Changes to a minibinder against a Paenibacillus DUF2726 domain-containing protein

Target, the DUF2726 domain-containing protein (possibly just one domain of it): MWTLLSELLNQDDKYNNLIFTTQVYLKNLLNNTAKLNDEELSYVKHNSSVDFVIYYKLNKQPLLVIEVDGFSYHENNVQQSRRDVLKNGILKKYDLPLLRLATTGSNEEEKIKNELDKVLMGG

Starting binder, 84 residues: NIRRISRRIRRLTRILQILRIRAHELMLAGMRAADYYEARGLFDSEEGDRELDRLANEEFDVAVIYHDNFRERRRLRRRRAALQ

The site ran from the target's first helix (Trp2, Ser6, Asn10), across a strand (Ile19 to Thr22) and nearby Tyr55, Lys57 and Lys60, to a patch around Tyr25, Lys27, His46 and Asn47. The binder covered it with two helices and the loop between them. None of these binders was made or assayed, and all structures and binding effects are predictions. Each trial made one change to the reference, meaning the best design up to that point.

Trial 1 put threonine in place of Ala63, in the binder's second helix, and predicted binding was impaired. The alanine had only grazed the target's Ile19, Phe20 and Thr21. Threonine packed against Ile19, as did the binder's neighboring Val64. The added contact did not pay, perhaps because a beta-branched side chain fitted poorly so near the strand and suited the helix less well. Alanine stayed.

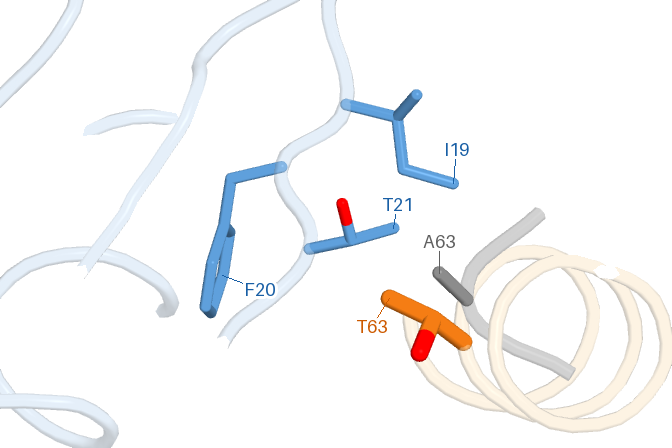
Threonine (orange) in place of the binder's Ala63 (gray), with target residues Ile19, Phe20 and Thr21 in blue. The close-ups each come from a single predicted structure, whose polar contacts are dashed; the text goes by what most predictions agree on, which may be fewer bonds.

Trial 2 put asparagine in place of Asp53, early in the second helix, and this variant was predicted to bind more tightly than the reference. Aspartate had hardly reached the target's Asn28, whereas asparagine formed a hydrogen bond with it. An amide can donate as well as accept hydrogen bonds and costs less to desolvate than a carboxylate, which may explain the gain. This design became the reference.

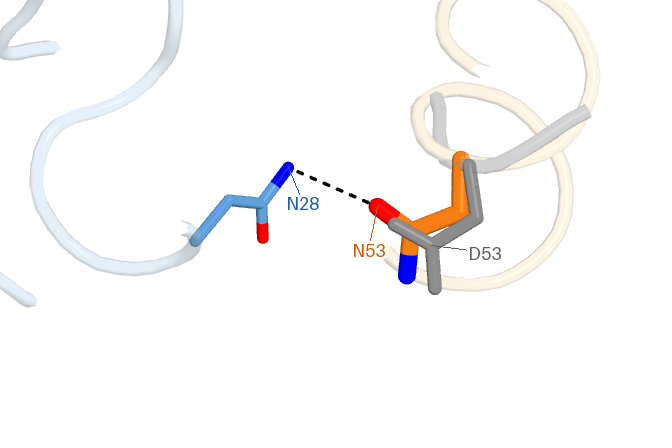
Asparagine in place of Asp53, with target residue Asn28.

In trial 3, methionine in place of Phe60 left the binder's modelled hold on the target about as it was. From the middle of the second helix, both side chains lay against the target's Ile19, Thr21, Tyr55 and Lys60. This patch apparently accepted a flexible hydrophobic side chain as readily as an aromatic ring. The reference kept phenylalanine.

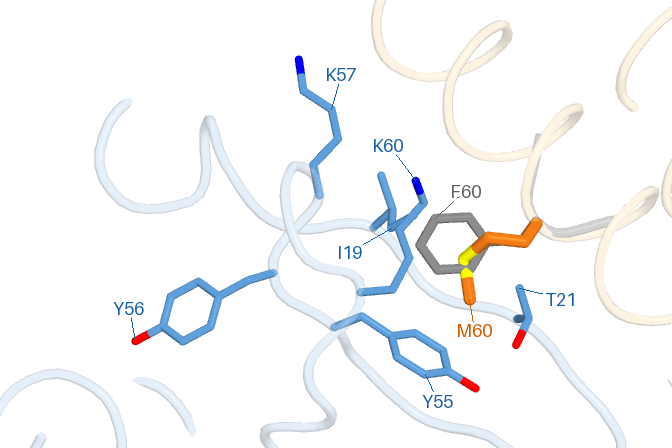
Methionine in place of Phe60, with target residues including Ile19, Thr21, Tyr55 and Lys60.

In trial 4, glutamate in place of Arg20, in the first helix, had a roughly neutral influence on predicted binding. Arginine had rested on the target's Trp2 and hydrogen-bonded to Thr3, and glutamate kept only the Trp2 contact. Neither that bond nor the sign of the charge seemed to matter much, and the change was not kept.

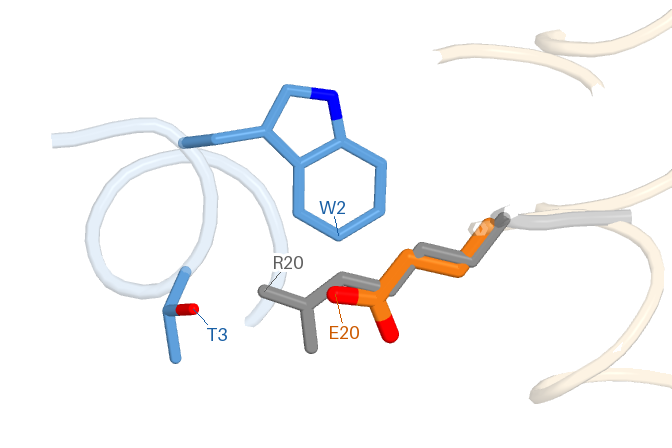
Glutamate in place of Arg20, with target residues Trp2 and Thr3.

Trial 5 put alanine in place of Arg74, late in the second helix, and computed binding was preserved. Arginine had packed against the target's Asn10 and Gln11, bonded to their backbone and formed a salt bridge with Asp13. Alanine made no lasting contact, although the binder's Tyr66 gained a hydrogen bond to the target's Trp2. Polar contacts at the edge of an interface compete with water, so the arginine's may have been worth little overall. The reference was unchanged.

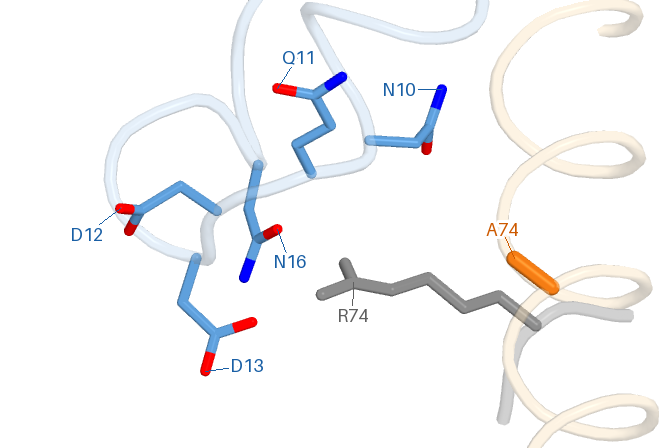
Alanine in place of Arg74, with target residues Asn10 to Asp13 and Asn16.

The trial 6 variant, with arginine in place of Glu59 in the second helix, was expected to bind about as tightly as the reference. Glutamate had leaned on the target's Thr21 and hydrogen-bonded to the side chain and backbone of Thr22. Arginine bonded to the backbone of Thr22 and Gln23 instead. A backbone offers both donors and acceptors, which could let this stretch accommodate either charge. Glutamate was retained.

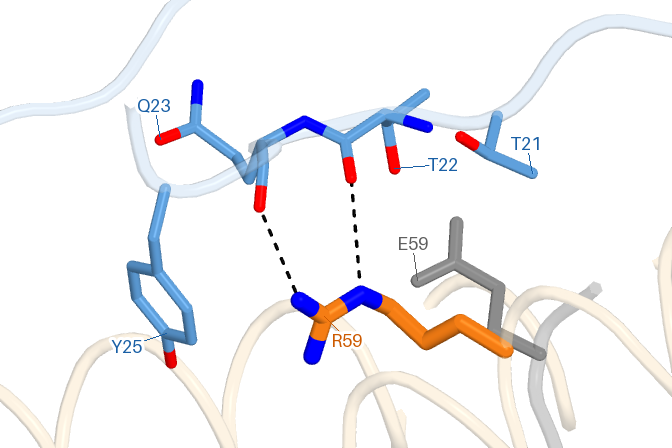
Arginine in place of Glu59, with target residues Thr21, Thr22, Gln23 and Tyr25.

In trial 7, tyrosine in place of Ala63 left the predicted hold far looser than that of the reference. Where alanine had skimmed the strand, tyrosine pressed on the target's Trp2, Ile19 and Thr21 and hydrogen-bonded to Trp2 and Thr22. Elsewhere, however, the binder's Met31, Asp44 and Glu59 lost contacts with the target's Gln23, Lys27 and Thr21, respectively. Such scattered losses suggested that the large ring had shifted the way the whole binder sat. The change was dropped.

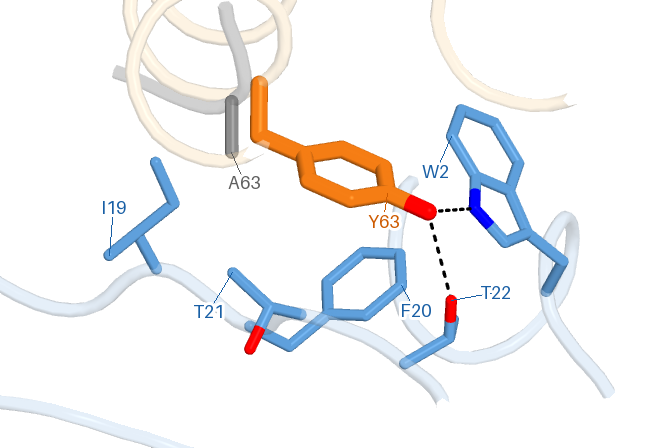
Tyrosine in place of Ala63, with target residues Trp2 and Ile19 to Thr22.

In trial 8, glycine in place of Phe60 strongly disfavored binding in the model. The ring's packing against the target's Ile19, Thr21, Tyr55 and Lys60 dwindled to a faint touch on Ile19 and Thr21, and the binder's Glu38 lost its hydrogen bond to the target's His46. Since methionine had been tolerated here, the likely cause was the missing hydrophobic bulk, possibly compounded by glycine's tendency to loosen a helix. Phenylalanine stayed.

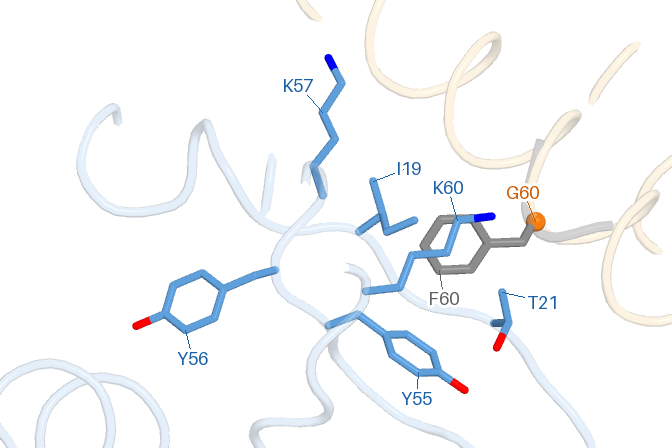
Glycine in place of Phe60, with target residues including Ile19, Thr21, Tyr55 and Lys60.

Trial 9 put isoleucine in place of Ala23, in the first helix, and predicted binding was improved. Alanine had made no consistent contact with the target, while isoleucine reached its Trp2. An indole ring offers a broad nonpolar face, and covering more of it with an aliphatic side chain was the probable benefit. This design, carrying Ile23 and Asn53, became the reference.

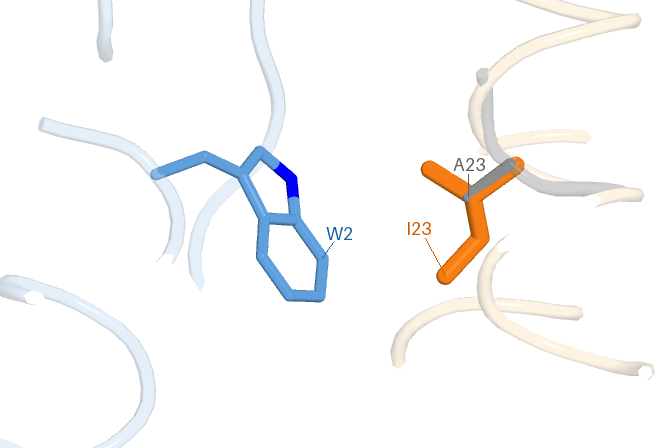
Isoleucine in place of Ala23, with target residue Trp2.

The trial 10 variant, with phenylalanine in place of His67 in the second helix, was computed to bind more tightly than the reference. Histidine had sat against the target's Ser6, Ile19 and Phe20 and hydrogen-bonded to Asn10. Phenylalanine gave up that bond, kept the packing and extended it to Leu9, while the binder's Phe70 settled against the target's Ser6 and Glu7. This largely nonpolar spot between the target's helix and strand seemed to prefer a hydrophobic ring to a polar one. The change was carried into the reference.

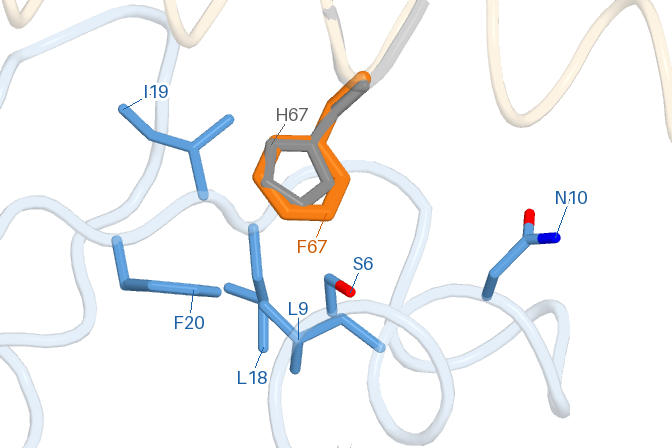
Phenylalanine in place of His67, with target residues Ser6, Leu9, Asn10 and Leu18 to Phe20.

In trial 11, histidine in place of Phe70, a turn further along the helix, left the modelled hold much as it was. Phenylalanine had lain along the target's Ser6, Glu7 and Asn10. Histidine stayed against Asn10 and hydrogen-bonded to it and to Glu7, and the binder's Tyr66 gained a bond to the target's Ser6. On this polar surface, hydrogen bonding appeared to be an even trade for packing. The reference kept Phe70.

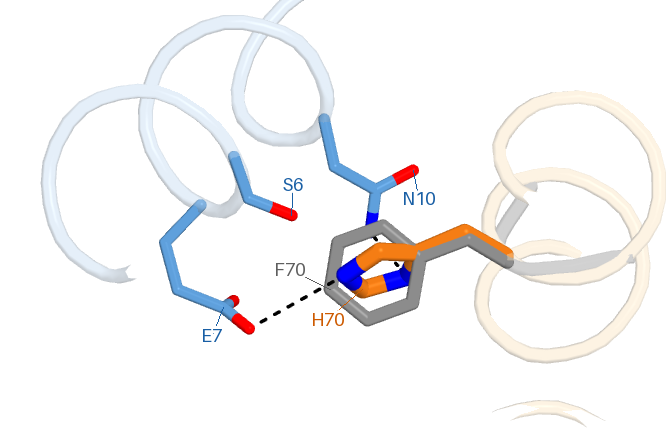
Histidine in place of Phe70, with target residues Ser6, Glu7 and Asn10.

In trial 12, proline in place of Ala63 weighed heavily against predicted binding. Alanine had sat lightly on the target's Ile19, Phe20 and Thr21, but the variant could not be placed on the target with any certainty, so there were no new contacts to interpret. Proline lacks the backbone amide hydrogen that a helix needs, and it may have distorted the second helix in the middle of its binding face. It was not kept.

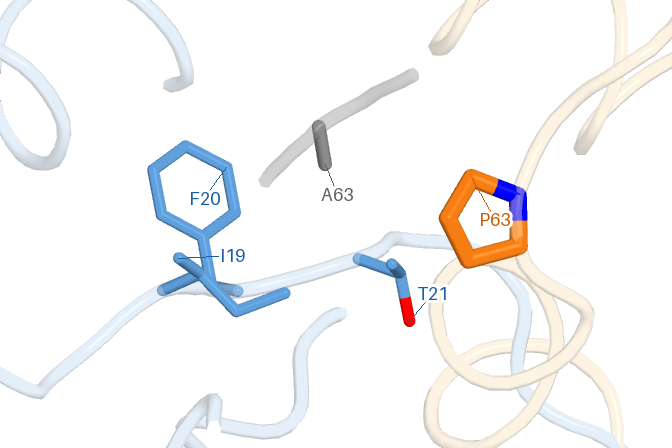
Proline in place of Ala63, laid onto the earlier design's pose, with target residues Ile19, Phe20 and Thr21.

Trial 13 put asparagine in place of Phe67, and computed binding was impaired. Asparagine hydrogen-bonded to the target's Asn10 and Lys57 and still touched Ile19, but the ring's packing against Ser6, Leu9 and Phe20 was gone. The binder's Phe70 also came away from the target's Ser6 and Glu7. As with histidine at this position, hydrogen bonding apparently could not make up for poorer nonpolar coverage. Phe67 remained.

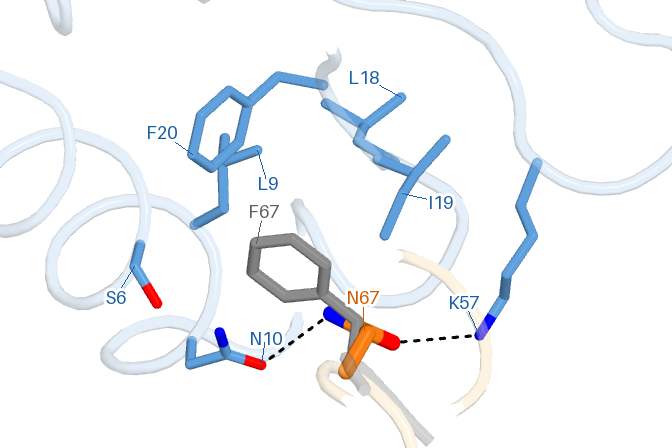
Asparagine in place of Phe67, with target residues including Ser6, Leu9, Asn10, Ile19, Phe20 and Lys57.

The trial 14 variant, with methionine in place of Gly30 in the first helix, was predicted to bind about as tightly as the reference. Both residues hydrogen-bonded through their backbone to the target's Tyr25. The added side chain found no contact of its own, which was probably why it made little difference. Glycine was retained.

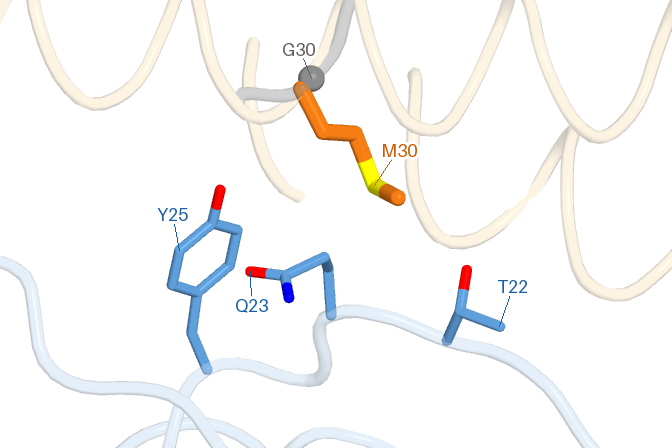
Methionine in place of Gly30, with target residues Thr22, Gln23 and Tyr25.

In trial 15, leucine in place of Val64, in the second helix, left the expected hold on the target essentially unchanged. Valine had packed against the target's Lys57, and the longer leucine reached Ile19 as well. The binder's Phe60 and Phe67 already lay against Ile19, so there may have been little left to bury. The change was not adopted.

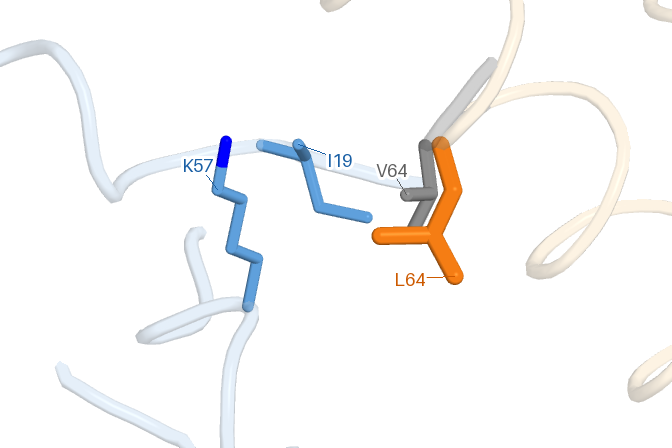
Leucine in place of Val64, with target residues Ile19 and Lys57.

In trial 16, alanine in place of Glu59 had no clear influence on predicted binding. The hydrogen bonds to the target's Thr22 disappeared, and only a glancing contact with Thr21 remained. Taken with the arginine result, this suggested that the glutamate's bonds contributed little on balance. The reference stood.

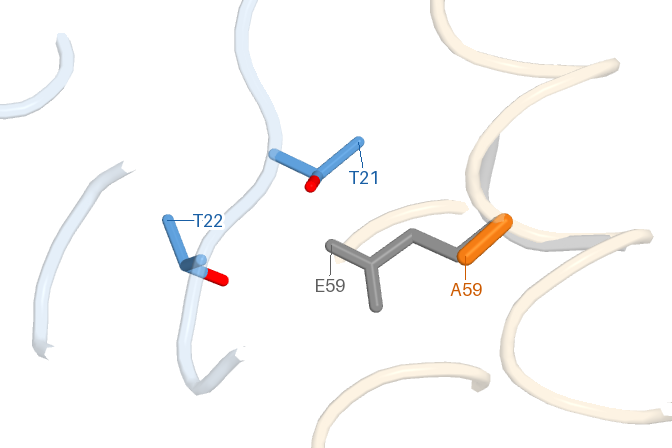
Alanine in place of Glu59, with target residues Thr21 and Thr22.

The best design overall came from trial 10 and was predicted to bind far better than the starting binder. It carried isoleucine in place of Ala23, asparagine in place of Asp53 and phenylalanine in place of His67.

Final binder: NIRRISRRIRRLTRILQILRIRIHELMLAGMRAADYYEARGLFDSEEGDRELNRLANEEFDVAVIYFDNFRERRRLRRRRAALQ

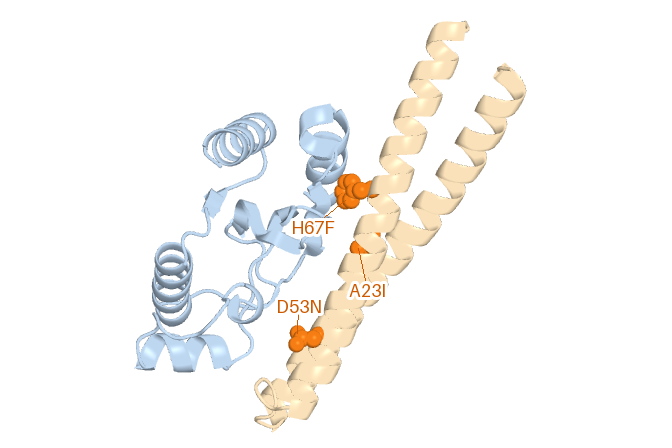
The final complex, with the target in pale blue, the binder in pale orange and the changed side chains Ile23, Asn53 and Phe67 as orange spheres.

Against this target, the predictions favored hydrophobic side chains at binder positions 23, 60 and 67: isoleucine at 23 against the target's Trp2, phenylalanine or methionine at 60 against Ile19, Thr21, Tyr55 and Lys60, and phenylalanine at 67 against Ser6, Leu9, Ile19 and Phe20. They also favored a small, helix-forming alanine at 63, facing the target's strand, and a neutral amide over a carboxylate at 53, beside the target's Asn28. The binder's Glu38, Phe43 and Asp44 contacted the target's patch around Lys27 and His46 but were never changed, so their importance was untested.

Binder positions 20, 30, 59, 64, 70 and 74 tolerated the single changes tried, with no clear predicted gain. What the predictions disfavored was removing the side chain at 60, putting a polar residue at 67 even when it made hydrogen bonds, and putting a branched, bulky or helix-breaking residue at 63.